The target is a tryptophan repeat gene family protein, or possibly one domain of it.

Target sequence: MEMNKLIELGKWSEISIIENLSEEFMDKYQYQLDWGYICQAQNLSENFMRSHENKMVWNFISKYQNLTESFINDYQNKLNWDLISMYQNLSKINIEKFKHKLNWKLISQYQNMSESFKNKYENKINWKLFEKFNKNKK

Starting nanobody, numbered sequentially like the target: QVQLQESGGGLVQAGGSLRLSCAASGTTSGINVMGWYRQAPGKEREFVATIARNRRTRYADSVKGRFTISRDNAKNTVYLQMNSLKPEDTAVYYCAVEEFGSLGPDYWGQGTQVTVSS

Folding the sequences together gives this model.
Amino acid sequence: MEMNKLIELGKWSEISIIENLSEEFMDKYQYQLDWGYICQAQNLSENFMRSHENKMVWNFISKYQNLTESFINDYQNKLNWDLISMYQNLSKINIEKFKHKLNWKLISQYQNMSESFKNKYENKINWKLFEKFNKNKK
Amino acid sequence: QVQLQESGGGLVQAGGSLRLSCAASGTTSGINVMGWYRQAPGKEREFVATIARNRRTRYADSVKGRFTISRDNAKNTVYLQMNSLKPEDTAVYYCAVEEFGSLGPDYWGQGTQVTVSS
């Protein structure tokens, strides 16, 4: 079904999951779009997320968007730290700054950890969980 | 209700390649994340790779650099290209899908056997 027809019929949930909606389009239709679906299905720039922060579903931002350290820092009280620990690329953030917010059980299960990272954070890592979920690793 | 059909498993020599496919059918409009898990005999099922509708991928450390996940959204199909296979990759590989709003898999396939001989 074509986009103009979906808009005419008010199919905003279907529109919200169409691949690669432009930020201009998402801004134009921000009051009709389903922001739960947008936060999961679209790649959002940090500038767009900042300018539409009241539309953001922060659990889905934490899980599905690639976030910089500066964005994580600015929104640290809105973001879900369990989902950050599970799904964000921690090599791009200053772990020492956030080590008390991070969930080390979830990091031990879900994250790729370098040997230097494992050595540095040996006392934080849950080695039982790491071995359970990483037993095929050499 | 979503149904998942895996294909592409089999027997391969170490160093070889296989390509797994999983087609989703039924009520597929709610599917966000598609992925692969595997289970070797006597072991727990483990994460292999996922790909979200926004194309963000995740890989288990043991397969990163060797396996590539991709998807065809029009066909509701996810693929796993497995290169440089090792005997340790021997397992039943399960397709899994996660709906929007879920935090883990909602539907599982029946599995396809991958056997890597030395």

All structures and changes in binding described here are predicted, not measured.

Were the binder to take on histidine in place of Arg56, the predicted result would be a loss of binding. In CDR2, Arg56 hydrogen-bonds to the target's Asn66 and to the backbone of its Lys63 and Tyr87. The variant cannot be placed reliably on the target, perhaps because histidine lacks arginine's reach and its fan of hydrogen-bond donors.

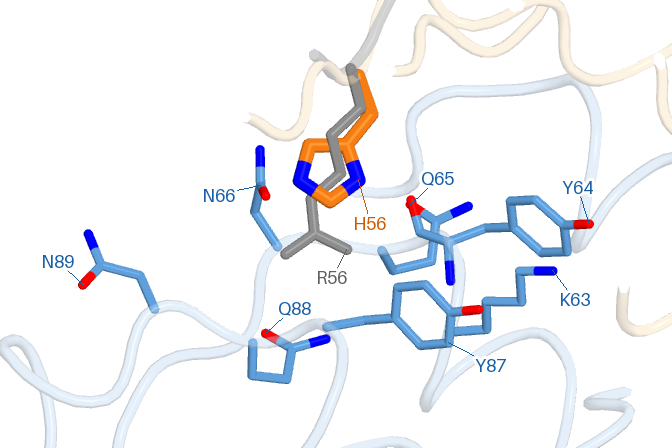
Histidine in place of Arg56 near the target's Lys63, Asn66 and Tyr87, with the old side chain gray, the new one orange and target residues blue. Each close-up shows one of several predicted models, with close polar atoms joined by dashes; the text counts only contacts that most of the models share.

Against the current lead, still the starting nanobody, a design with valine in place of Asn54, arginine in place of Ser102 and tyrosine in place of Leu103 loses on predicted affinity. Asn54 in CDR2 hydrogen-bonds to the target's Asn43 and Tyr64 backbone, whereas the two CDR3 residues only graze the surface near its Lys63. No dependable binding mode emerges, and the blame cannot be assigned to one mutation.

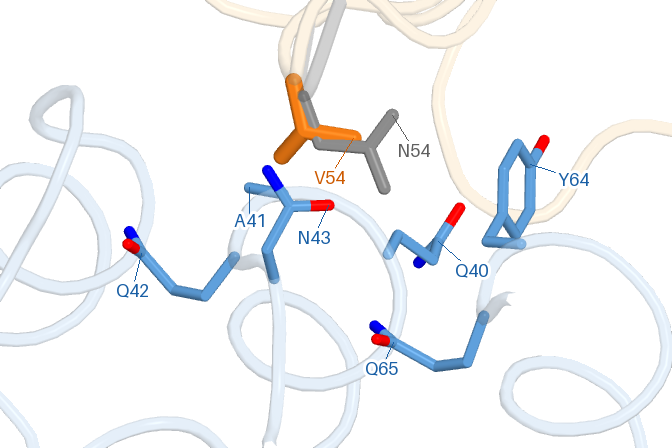
Valine in place of Asn54, laid onto the earlier design's pose, near the target's Gln42, Asn43 and Tyr64.

The expected effect of threonine in place of Val33 is beneficial, and this design becomes the current lead. Valine at this CDR1 position rests against the target's Tyr64, which the similarly shaped but polar threonine hardly reaches. The gain may be indirect: the binder's Asn32 acquires a hydrogen bond to the target's Gln40, and its Arg53 settles against the target's Ala41.

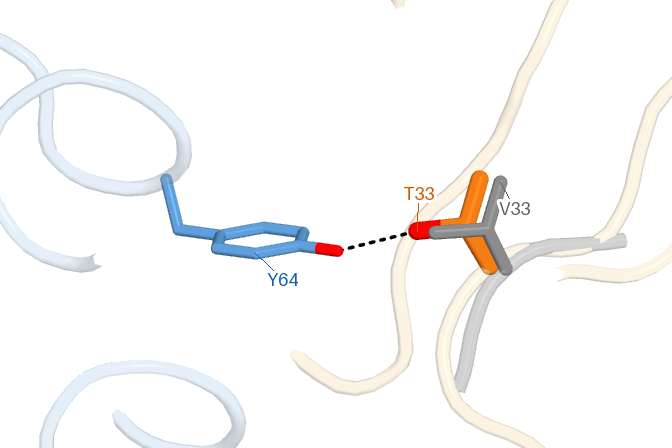
Threonine in place of Val33, beside the target's Tyr64.

Assuming the binder acquires tryptophan in place of Arg58, tyrosine in place of Glu99 and serine in place of Phe100, the complex is predicted to be more stable. All three mutations are carried forward. Arg58 in CDR2 lies against the target's Tyr87; tryptophan keeps that contact, adds the target's Tyr64 and hydrogen-bonds to the Tyr87 backbone. In CDR3, Glu99 only brushes the target's Gln40, and Tyr99 has no lasting contact. Ser100 trades phenylalanine's packing against the target's Ile17, Tyr37, Gln40 and Ala41 for a hydrogen bond to Gln40. An indole suits aromatic neighbors, but this design cannot separate the contributions.

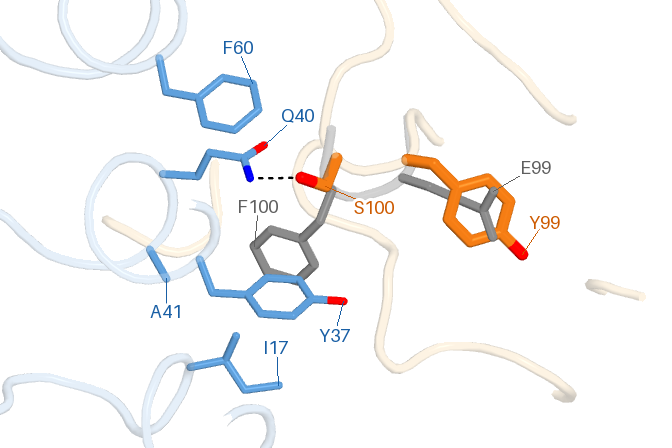
Serine in place of Phe100 and tyrosine in place of Glu99, with the target's Ile17, Tyr37, Gln40 and Ala41.

If you put phenylalanine in place of Ser29, predicted binding goes up, giving a new lead. The small CDR1 serine scarcely meets the target's Ile17 and Tyr37, while the ring lies against both and extends to the target's Ser13 and Glu14. Covering this partly hydrophobic helical surface probably accounts for the gain.

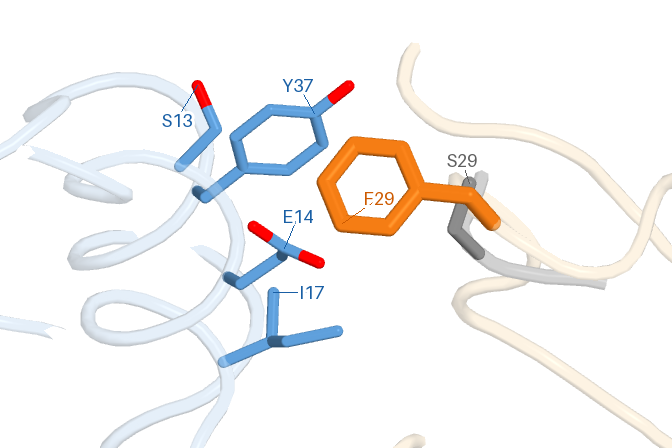
Phenylalanine in place of Ser29, with the target's Ser13, Glu14, Ile17 and Tyr37.

Tyrosine in place of Phe29 appears detrimental to predicted binding, so phenylalanine stays. Tyrosine hydrogen-bonds to the target's Ser13 and remains against Ser13 and Glu14, but leaves the target's Ile17 and Tyr37. Accommodating the hydroxyl seems to draw the ring away from its more valuable hydrophobic partners.

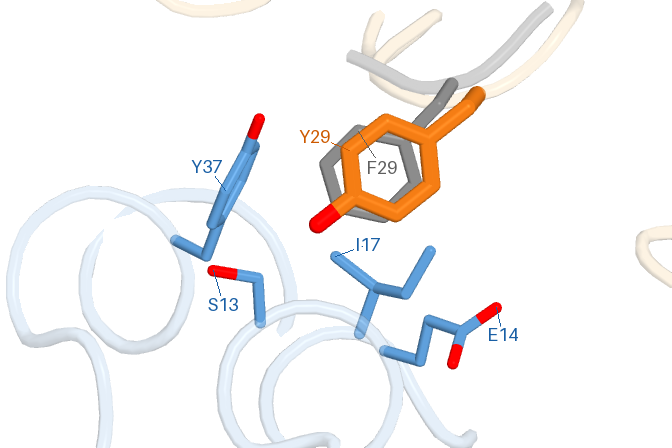
Tyrosine in place of Phe29, with the target's Ser13, Glu14, Ile17 and Tyr37.

With tyrosine in place of Arg56, the computed result would be weaker binding, and the mutation is dropped. The ring leans on the target's Tyr64 and keeps a hydrogen bond to the target's Tyr87 backbone, but arginine's bonds to the target's Asn66 and the backbone of its Lys63 and Gln65 disappear. Like histidine, tyrosine apparently cannot serve several acceptors as a guanidinium group does.

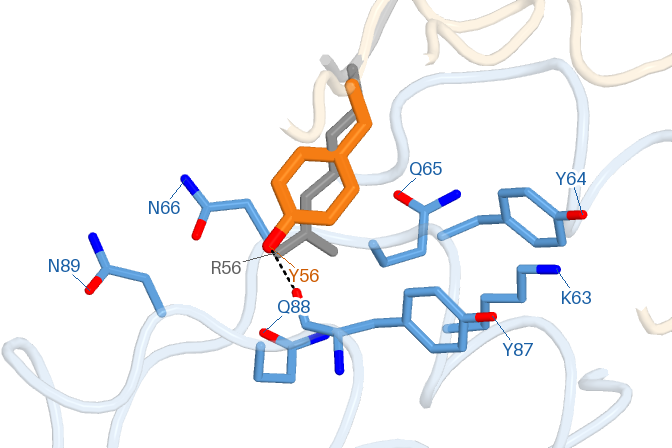
Tyrosine in place of Arg56, among the target's Lys63, Tyr64, Gln65, Asn66 and Tyr87.

Against the current lead, the design with threonine in place of Tyr59 roughly ties on predicted affinity and is not adopted. Either side chain at this CDR2 position merely skims the target's Asn112, so little seems to depend on it. A new backbone hydrogen bond from the binder's Leu103 to the target's Tyr87 brings no evident advantage.

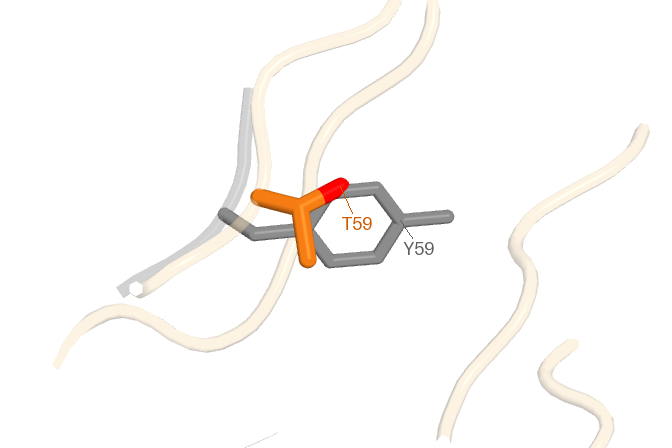
Threonine in place of Tyr59, with no target residue close enough to be drawn.

The predicted effect of valine in place of Asn54, now on its own, is strongly detrimental, and the lead stands. Valine still fits against the target's Ala41 and Gln42, and its backbone still bonds to the target's Asn43. It cannot, however, reproduce the amide's hydrogen bonds to Asn43 and to the backbone of the target's Gln42 and Tyr64. Those polar groups are probably left poorly satisfied, and contacts gained elsewhere do not compensate.

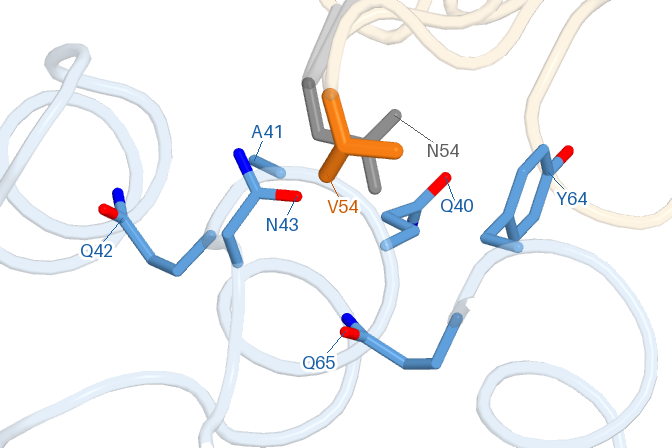
Valine in place of Asn54, among the target's Ala41, Gln42, Asn43 and Tyr64.

Assuming the binder acquires threonine in place of Asn54, the modelled complex will be far less stable, so asparagine is kept. Threonine retains the backbone bond to the target's Asn43 and a bond to the target's Tyr64 backbone, but loses the side-chain bond to Asn43 and its hold on the target's Gln42. Polarity alone seems insufficient: the site appears to need an unbranched amide that both donates and accepts.

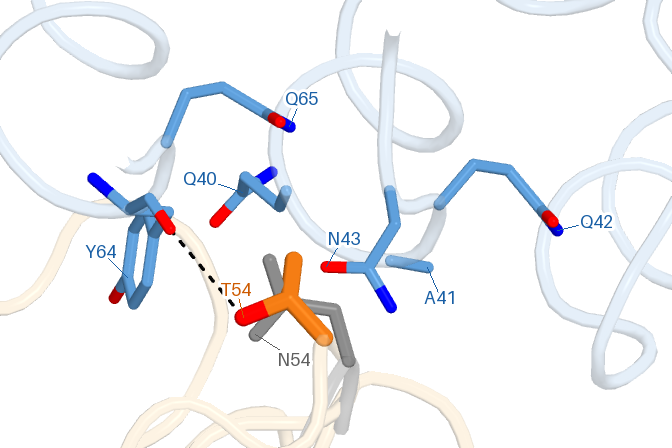
Threonine in place of Asn54, among the target's Ala41, Gln42, Asn43 and Tyr64.

If you put methionine in place of Trp58, expected binding goes down, and the lead is unchanged. Methionine still touches the target's Tyr87 but cannot hydrogen-bond to its backbone. The binder's nearby Arg56 also loses its bond to the target's Gln65 backbone. Tryptophan's value probably lies in combining a broad, rigid face with a hydrogen-bond donor.

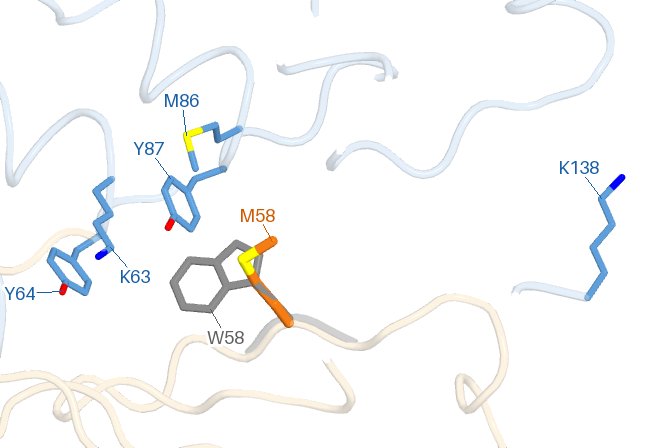
Methionine in place of Trp58, near the target's Tyr64 and Tyr87.

Serine in place of Thr33 appears inconsequential for predicted binding, and threonine remains. Both make only glancing contact with the target's Tyr64, which suggests that threonine's methyl group adds little.

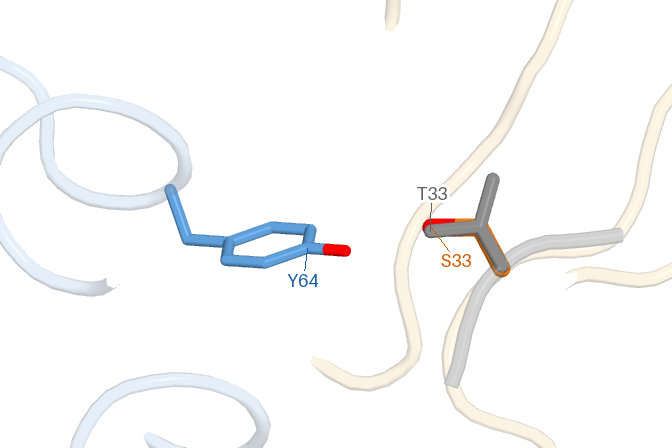
Serine in place of Thr33, beside the target's Tyr64.

Were the binder to take on lysine in place of Asn32, a large loss of binding would be expected, and the design is set aside. This CDR1 asparagine nestles against the target's Gln40 and Tyr64. The variant has no trustworthy pose, so the cause is uncertain, but a long cationic chain may fit poorly here, close to the target's Lys63.

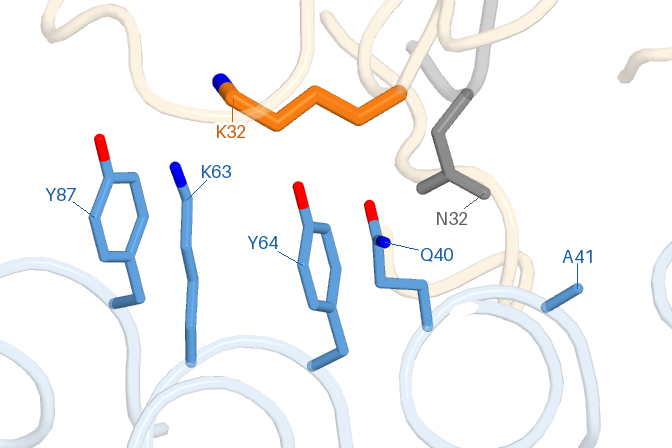
Lysine in place of Asn32, near the target's Gln40, Lys63 and Tyr64.

Against the current lead, a design with valine in place of Ala52, phenylalanine in place of Asn54 and serine in place of Gly101 loses heavily on predicted affinity and is discarded. In the lead, Ala52 in CDR2 sits against the target's Tyr64, Asn54 holds its polar network, and the backbone of Gly101 in CDR3 bonds to the target's Gln40. The variant finds no convincing placement. Losing the amide fits the earlier results at position 54, but added bulk at any of the three sites could contribute.

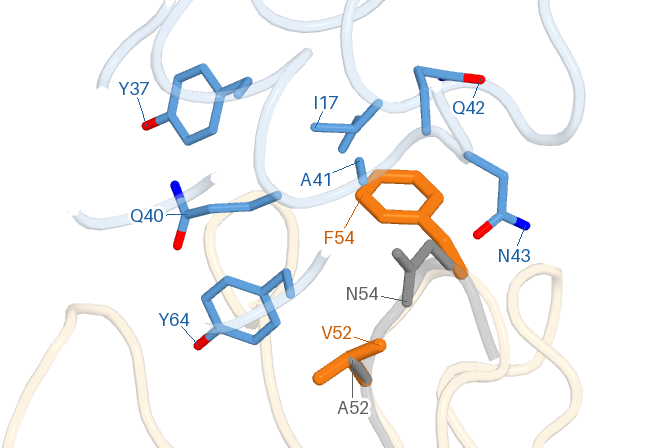
Phenylalanine in place of Asn54 and valine in place of Ala52, laid onto the earlier design's pose, near the target's Ala41, Asn43 and Tyr64.

The computed effect of phenylalanine in place of Ser100 is beneficial, and the design takes the lead. Serine's hydrogen bond to the target's Gln40 gives way to the original packing against the target's Ile17, Tyr37, Gln40 and Ala41, while the binder's Asn32 gains hydrogen bonds to the target's Gln40 and Tyr64. The serine was therefore probably a cost within the earlier triple mutation, masked by its companions.

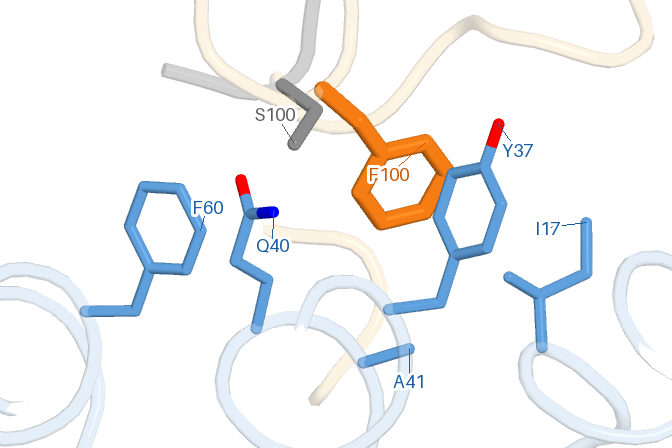
Phenylalanine in place of Ser100, with the target's Ile17, Tyr37, Gln40 and Ala41.

This design is the best overall, with a confidently modelled interface and far better predicted binding than the start. It carries phenylalanine in place of Ser29, threonine in place of Val33, tryptophan in place of Arg58 and tyrosine in place of Glu99.

Final sequence: QVQLQESGGGLVQAGGSLRLSCAASGTTFGINTMGWYRQAPGKEREFVATIARNRRTWYADSVKGRFTISRDNAKNTVYLQMNSLKPEDTAVYYCAVEYFGSLGPDYWGQGTQVTVSS

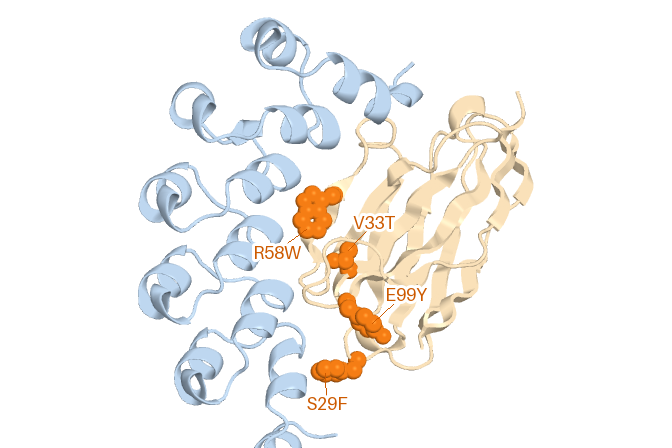
The whole final complex, with the target pale blue, the binder pale orange and side chains that differ from the start as orange spheres.

The predictions favor a binder that covers the target's Ile17 and Tyr37 with phenylalanines at positions 29 and 100, and meets the target's polar loops with precise hydrogen bonds from CDR2. That means Asn54 for the target's Gln42, Asn43 and Tyr64, Arg56 for its Asn66 and nearby backbone, and Trp58 against its Tyr87. The binder's compact Asn32 suits the target's Gln40 and Tyr64, while position 33 does well with threonine or serine and position 59 tolerates threonine. Salt bridges from the binder's Arg55 and Glu98 to the target's Glu19 and Lys63 appear at both start and finish, though their worth is untested, as is the separate effect of Tyr99. In the binder, the predictions argue against serine or tyrosine at 29, serine at 100, lysine at 32, valine or threonine at 54, histidine or tyrosine at 56 and methionine at 58.